# Side-chain swaps in a nanobody against an Adhaeribacter STAS/SEC14 protein

The starting design was a nanobody (VHH) whose three binding loops lay against a STAS/SEC14 domain-containing protein from Adhaeribacter. All structures and binding effects described here were computed, not measured.

Target sequence: MSYKLNLTLVYSSEFIKIEADREQDYLLATWLQQPTSATFREQLQWVTDYALANHINKALFDIRERAYLEVVDQNWLMREIMPLFKENNLRFAYLISKTTLAAMDIFRIQAAVEANMPGKNQMELNTFLNKDEAINWLMQTR

Starting nanobody: QVQLQESGGGLVQAGGSLRLSCAASGSGVGVSRMGWYRQAPGKQREFVAISGYTWTKYAGSVKGRFTISRDNAKNTVYLQMNSLEPEDTAVYYCNVQNFNDQYWGQGTQVTVSA

Here is the predicted structure of the unmutated complex.
Amino acid sequence: MSYKLNLTLVYSSEFIKIEADREQDYLLATWLQQPTSATFREQLQWVTDYALANHINKALFDIRERAYLEVVDQNWLMREIMPLFKENNLRFAYLISKTTLAAMDIFRIQAAVEANMPGKNQMELNTFLNKDEAINWLMQTR
Amino acid sequence: QVQLQESGGGLVQAGGSLRLSCAASGSGVGVSRMGWYRQAPGKQREFVAISGYTWTKYAGSVKGRFTISRDNAKNTVYLQMNSLEPEDTAVYYCNVQNFNDQYWGQGTQVTVSA
């Protein structure tokens, strides 16, 4: 059964589009092209500030047009961003293309999530090729 | 439509303290970043401090003397100003940012007398 979302545009640039369904505490971040490291960190910090301020706990990251992250950016993400969501019980999904270079950073991030954060709230992460499947998984009752 | 209500300005002697407050309302949405700028007579408006949800940044001239904090449940940002100096005299403006959208308060006067 497809889940119906009522998305509102929050932000759009040549690199990223951010949409949200605030009644569902859901965010969709769609990367539109490959960013530089500086652009990636700047835009993701804004997404993070927004998500935390609006109590987002379900997120879909469509990274099909963001081919890769540099290792230093992966390290930054895991060190500086992911810990901010431990108490949010964040569930998030990557939507990837069949070409798999972006999947290398996904595996590192998934391994960090699965390494059992010892806190009471834990993040969930899955990766999908199909958007509807990602949304259905994100919206499952807990 | 974000509306900003500033308070806490006034007159204080050098070495004293003041606490500014700014409450954001009207949108029903939490704001991403909240902060303070100031403008002395005849000068350009300058950055003082800003708070993201979990991080803060200060202008060098106020670091160690001013502390920004926020109450996310109330969408309110505070600026605790300690060890005030006459050069801190300015109109202080609340600033709220969501990505490219910025909102400004009306300003509150802070006057530090020698």
């Amino acid at each position: 059964m497809s889940y119906k979302l009522n998305l509102t545009l929050v932000y759009s640039s040549e690199f990223i589009k951010i949409e949200a369904d605030r009644e569902q505490d859901y965010l969709l971040a769609t990367w539109l092209q490959q960013p530089t490291s500086a652009t990636f960190r700047e835009q993701l910090q804004w997404v993070t500030d927004y998500a935390l301020a609006n109590h987002i706990n379900k997120a879909l990251f469509d990274i099909r047009e963001r081919a890769y992250l540099e290792v230093v950016d992966q390290n930054w993400l895991m060190r500086e961003i992911m810990p901010l969501f431990k108490e949010n019980n964040l569930r998030f999904a990557y939507l990837i293309s069949k070409t798999t270079l972006a999947a290398m950073d996904i595996f590192r991030i998934q391994a960090a999530v699965e390494a059992n954060m010892p806190g009471k709230n834990q993040m969930e992460l899955n990766t999908f090729l199909n958007k509807d499947e990602a949304i259905n998984w994100l919206m499952q009752t807990r | 439509q974000v509306q900003l209500q500033e308070s806490g300005g006034g007159l204080v002697q050098a070495g004293g303290s003041l606490r500014l407050s700014c409450a954001a309302s009207g949108s029903g949405v939490g704001v991403s970043r909240m902060g303070w700028y100031r403008q002395a007579p005849g000068k350009q408006r300058e950055f003082v401090a800003i708070s993201g949800y979990t991080w803060t940044k200060y202008a060098g001239s106020v670091k160690g003397r001013f502390t920004i904090s926020r109450d996310n449940a109330k969408n309110t940002v505070y600026l605790q100003m300690n060890s005030l100096e006459p050069e801190d005299t300015a109109v202080y403006y609340c600033n709220v940012q969501n990505f490219n959208d910025q909102y400004w308060g009306q300003g509150t006067q802070v006057t530090v007398s020698a």

Numbering runs sequentially along each chain, without an antibody scheme. In the nanobody's CDR1, S32 and R33 rested on a target helix at W46 and D49, with R33 forming a salt bridge to D49. In CDR2, Y53 lay against target L52 and A53, T54 met target L84, and W55 hydrogen-bonded to D49. CDR3 reached from the helix to neighbouring strands through F99 and N100.

Each variant carried swaps in the nanobody and was compared with the running best, initially this design.

## 1. Y53->F

Y53->F in CDR2 was predicted to be neutral and was not kept. Phenylalanine lay against target L52 and A53 just as tyrosine had, suggesting that the hydroxyl added little.

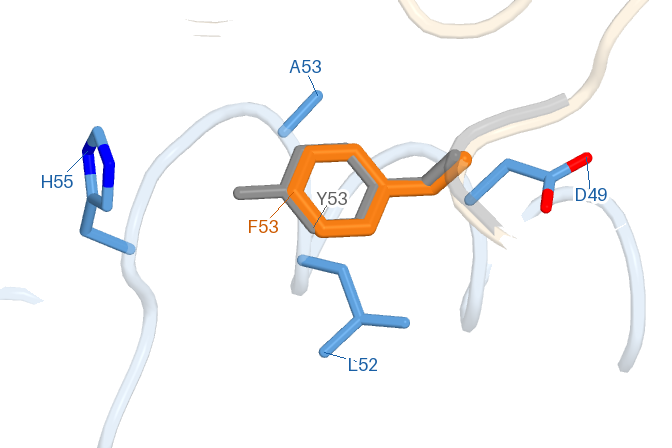
Y53->F near target D49, L52 and A53, with the old side chain gray, the new one orange and target residues blue. Here and below, any dashes link polar atoms that lie close in one sampled model; the text counts only contacts that most of the models share.

## 2. R33->E and Y53->F

With R33->E in CDR1 and Y53->F, the modelled interaction got much weaker, and the nanobody could not be placed reliably. Since Y53->F alone was neutral, suspicion falls on E33. Arginine had lain on target W46 and paired with D49, an acid that would probably repel glutamate.

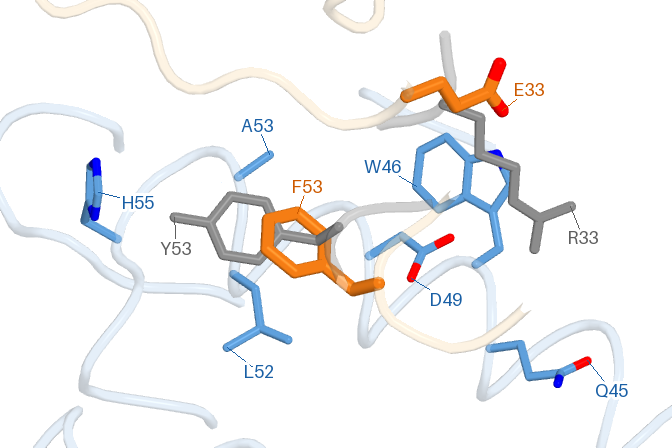
R33->E and Y53->F with target W46, D49, L52 and A53.

## 3. S32->K and G52->N

Combining S32->K in CDR1 with G52->N in CDR2 was predicted to be strongly deleterious, leaving the pose uncertain. Serine had sat against target W46 and D49, while glycine only grazed D49. Either larger side chain might have crowded the helix.

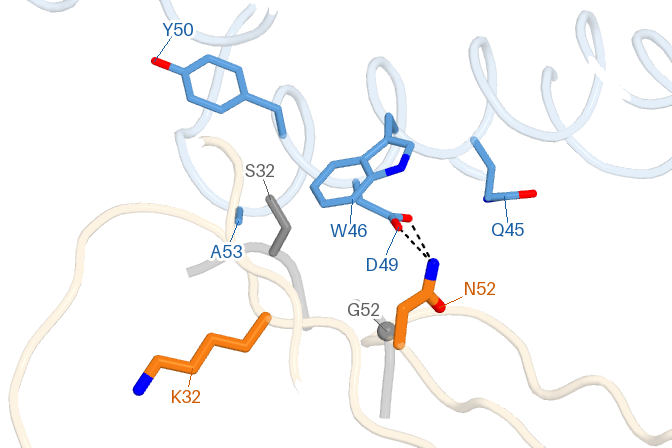
S32->K and G52->N beside target W46, D49 and Y50.

## 4. S32->G and R33->P

The CDR1 pair S32->G and R33->P ranked far worse, with no dependable model of the complex. It removed two side chains touching target W46, along with the salt bridge to D49. Flexible glycine or rigid proline could also have reshaped the loop.

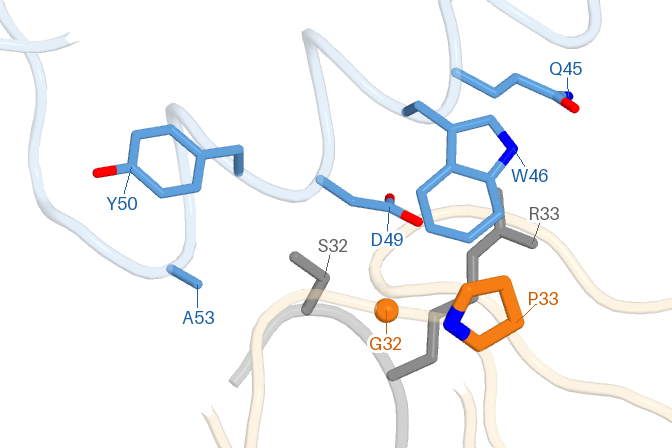
S32->G and R33->P facing target W46 and D49.

## 5. S32->D

S32->D alone was expected to hurt badly. No trustworthy pose emerged, but serine's location offers a likely reason: aspartate would bring a negative charge up against target D49 and the ring of W46.

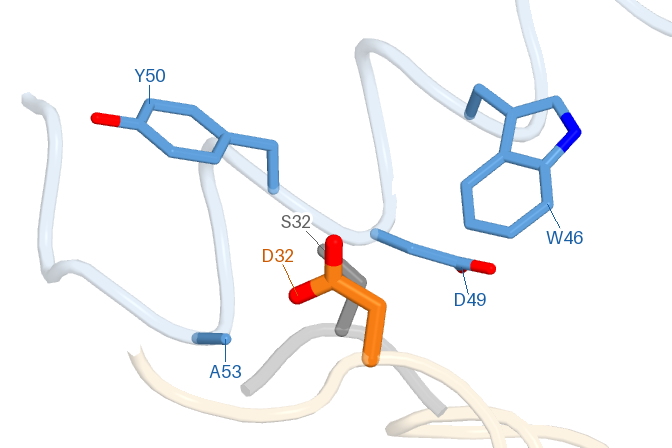
S32->D next to target W46, D49 and Y50.

## 6. G30->R

For G30->R in CDR1, the modelled interaction stayed about the same. Glycine's backbone hydrogen bond to target N54 gave way to arginine resting on target A53 and N54, apparently an even trade. The swap was not kept.

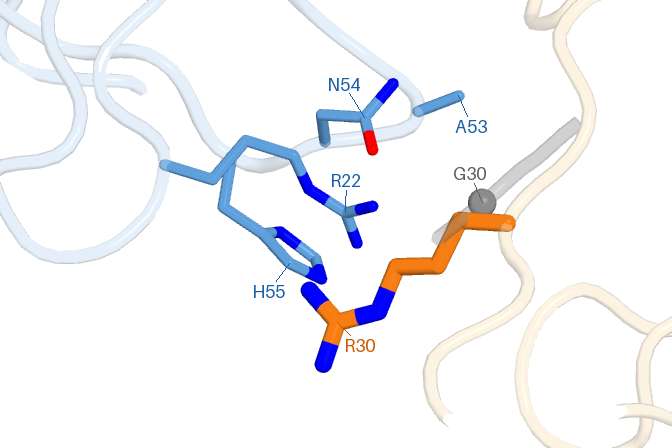
G30->R near target R22, A53 and N54.

## 7. V29->I and N100->P

V29->I in CDR1 with N100->P in CDR3 was predicted to be highly damaging, and the binding position became unclear. Valine had only brushed target R22 and N54, whereas asparagine lay against target Y11. Proline may have distorted CDR3 beside F99, though neither swap was tested separately.

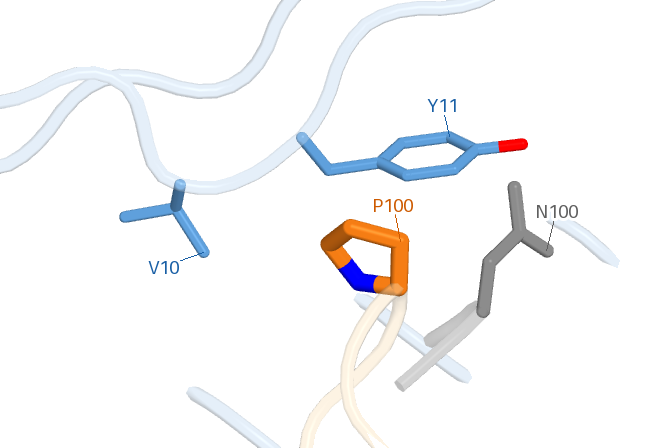
N100->P beside target V10 and Y11, with the variant laid onto the earlier design's pose.

## 8. Y53->R

Y53->R ranked worse and gave no reliable pose. A long, charged side chain may be a poor match for target L52 and A53, the nonpolar residues that the ring had covered.

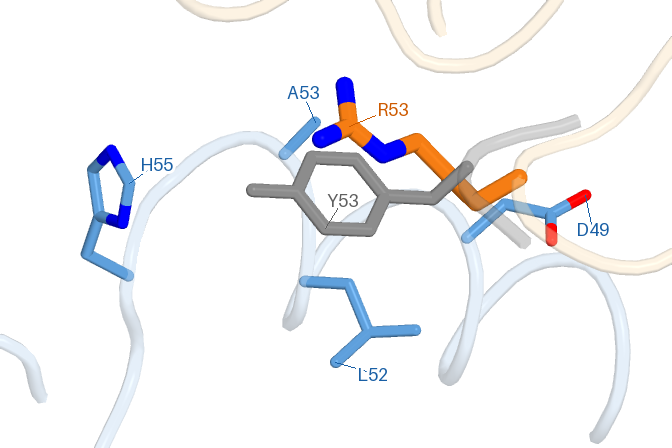
Y53->R with target D49, L52 and A53.

## 9. F99->M

The CDR3 swap F99->M made the modelled interaction weaker. Phenylalanine had nestled among target V10, Y11, I18, W46, V47 and Y50. Methionine kept the aromatic partners but lost the aliphatic ones, suggesting that it filled this hydrophobic pocket less completely.

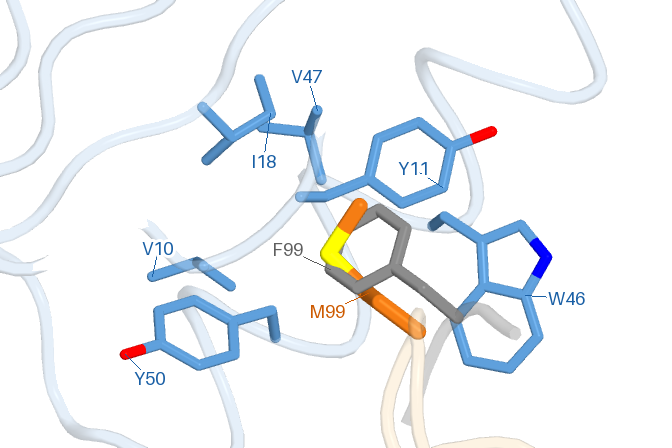
F99->M among target V10, Y11, I18, W46, V47 and Y50.

## 10. F99->I

F99->I was predicted to be severely deleterious, and the complex could not be modelled with confidence. Isoleucine is hydrophobic too, but short and branched. The pocket appears to need the reach and flat shape of a ring.

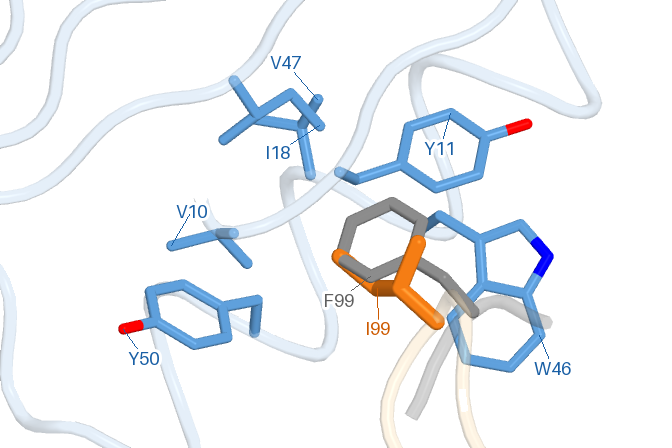
F99->I among target V10, Y11, I18, W46, V47 and Y50.

## 11. S32->A

S32->A was expected to help, and this variant became the running best. Alanine kept serine's contacts with target W46 and D49 and added Y50, which the nanobody's N98 now also touched. A small nonpolar group plausibly suits these aromatic neighbours better than a hydroxyl does.

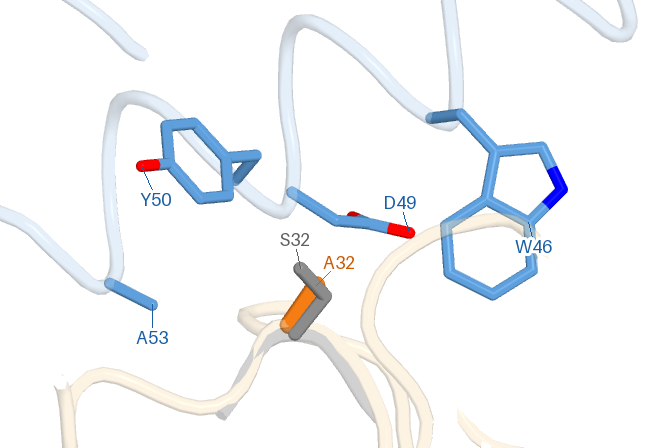
S32->A against target W46, D49 and Y50.

## 12. G30->Q and A32->W

Introducing G30->Q and A32->W into CDR1 made the modelled interaction far weaker, with no well-defined pose. Glycine had hydrogen-bonded to target N54, and alanine had fitted against W46, D49 and Y50. Because position 30 had tolerated arginine, crowding by tryptophan is the likelier, though unproven, cause.

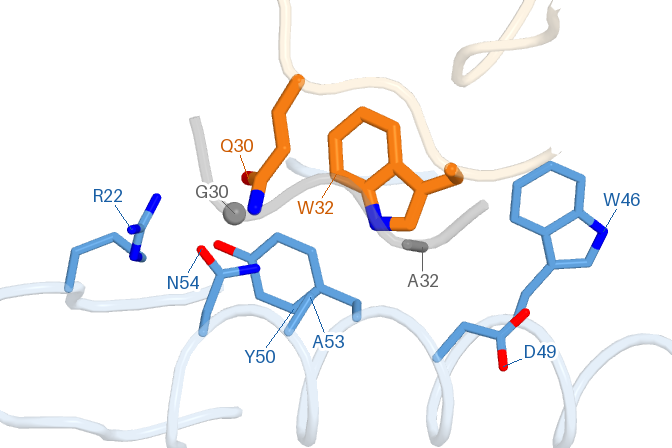
G30->Q and A32->W near target W46, D49, Y50 and N54.

## 13. Y53->S

Y53->S was predicted to be tolerated, without a gain, so the running best stood. Serine kept tyrosine's contact with target L52, lost target A53, and hydrogen-bonded to D49, including through the backbone. The nanobody's W55 also lost touch with target Q45. The new polar contacts may have offset these losses.

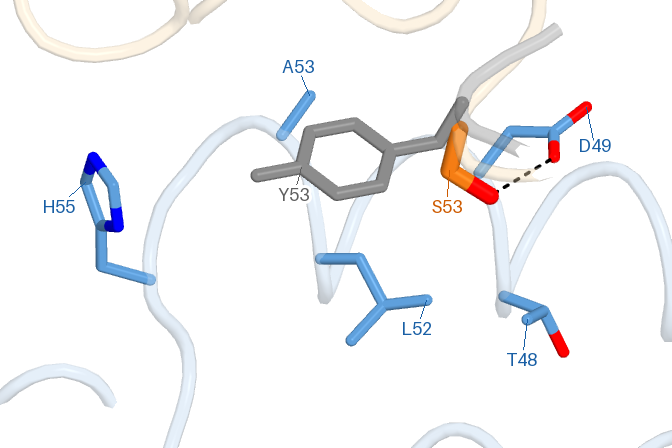
Y53->S beside target D49, L52 and A53.

## 14. G28->D and A32->V

Together, G28->D and A32->V in CDR1 ranked worse. Aspartate gained a backbone hydrogen bond to target R22, which glycine had only skimmed, and valine retained alanine's partners. However, the nanobody's N98 lost target Y50, and F99 lost target V47. Valine's bulk may have nudged CDR3 away, but the swaps were not separated.

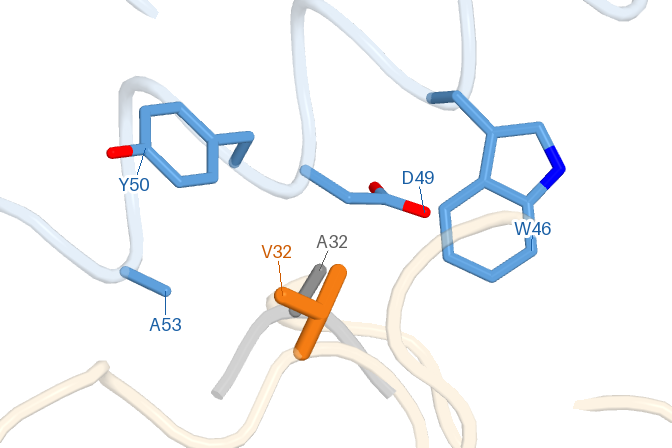
A32->V against target W46, D49 and Y50.

## 15. V29->Q and G52->S

V29->Q in CDR1 with G52->S in CDR2 was predicted to be beneficial, and both were carried into the new running best. Glutamine, like valine, stayed at the fringe near target R22. Serine hydrogen-bonded to target D49, which glycine had hardly reached.

The nanobody's Y53 gained contact with D49, and T54 with target Q45 and T48, while W55 lost D49 and A32 lost target Y50. A resettled CDR2 could explain the gain, although neither swap can take sole credit.

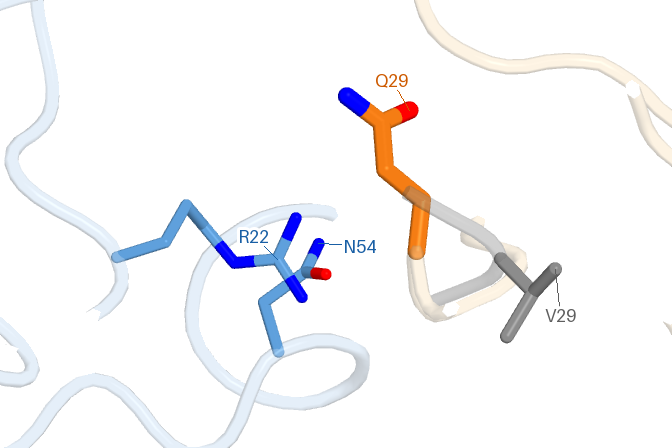
V29->Q near target R22 and N54.

## 16. Y53->S

On this background, Y53->S was expected to hurt, and it was not kept. Tyrosine had touched target D49, L52 and A53, with a backbone hydrogen bond to D49. Serine kept L52 and bonded to the backbone of target A53 instead.

The nanobody's S52 lost its bond to D49, and G30 its bond to target N54. New backbone bonds from Q29 to target Y50 and from V31 to N54 apparently did not compensate. The same swap had been neutral earlier, so its effect seems to depend on its neighbours.

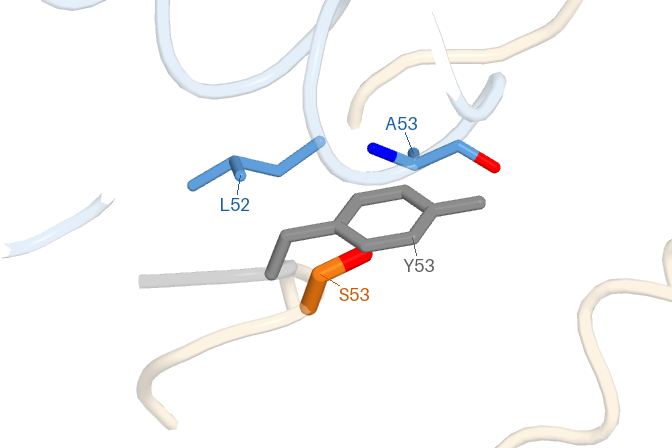
Y53->S beside target L52 and A53, with the old binder laid onto the new pose.

## 17. V31->F and Y53->S

With V31->F in CDR1 alongside Y53->S, the modelled interaction got stronger, and both swaps were kept. Phenylalanine, like valine, only brushed target A53, and serine made just light contact with target L52 and A53. The nanobody's A32 regained target Y50, and W55 again hydrogen-bonded to D49, while S52 touched D49 without bonding. G28 lost a backbone bond to target R22, and T54 lost target Q45.

Since Y53->S alone had ranked worse, V31->F made the difference in this pairing, though its own slight contact does not explain why.

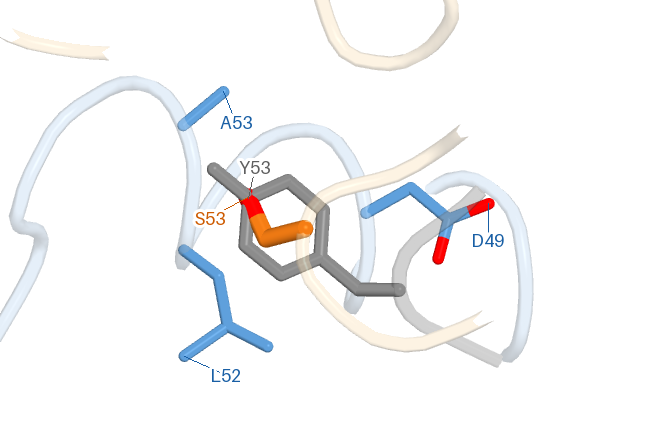
Y53->S near target D49, L52 and A53.

## The resulting design

The best design overall carried V29->Q, V31->F, S32->A, G52->S and Y53->S. It ranked far better than the start, with a confidently predicted interface.

Final nanobody: QVQLQESGGGLVQAGGSLRLSCAASGSGQGFARMGWYRQAPGKQREFVAISSSTWTKYAGSVKGRFTISRDNAKNTVYLQMNSLEPEDTAVYYCNVQNFNDQYWGQGTQVTVSA

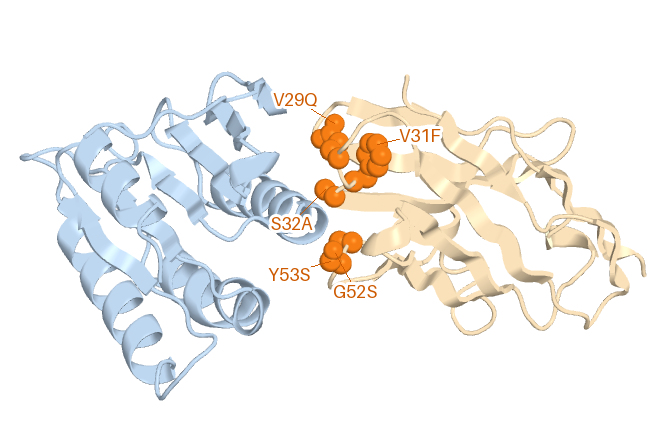
The whole final complex, with the target pale blue, the binder pale orange and side chains that differ from the start as orange spheres.

## What this target wants from a binder

The predictions favor a binder centred on target W46, D49 and Y50 and the adjoining hydrophobic pocket. Nanobody position 99 should keep phenylalanine to fill that pocket, with N98 on target Y50 and N100 on target Y11. Position 33 appears to want arginine to pair with D49, although it was never changed alone. Position 32 fared best with small, nonpolar alanine.

In CDR2, the models favor S52 and W55 around target D49. Position 53 accepted an aromatic ring or, depending on context, serine. Q29 and F31 lie at the edge and were favored only in combinations.

The predictions argue against acids facing D49, methionine or isoleucine at 99, and arginine at 53. Bulk at 32 and proline at 33 or 100 also look risky, though that evidence comes only from paired swaps.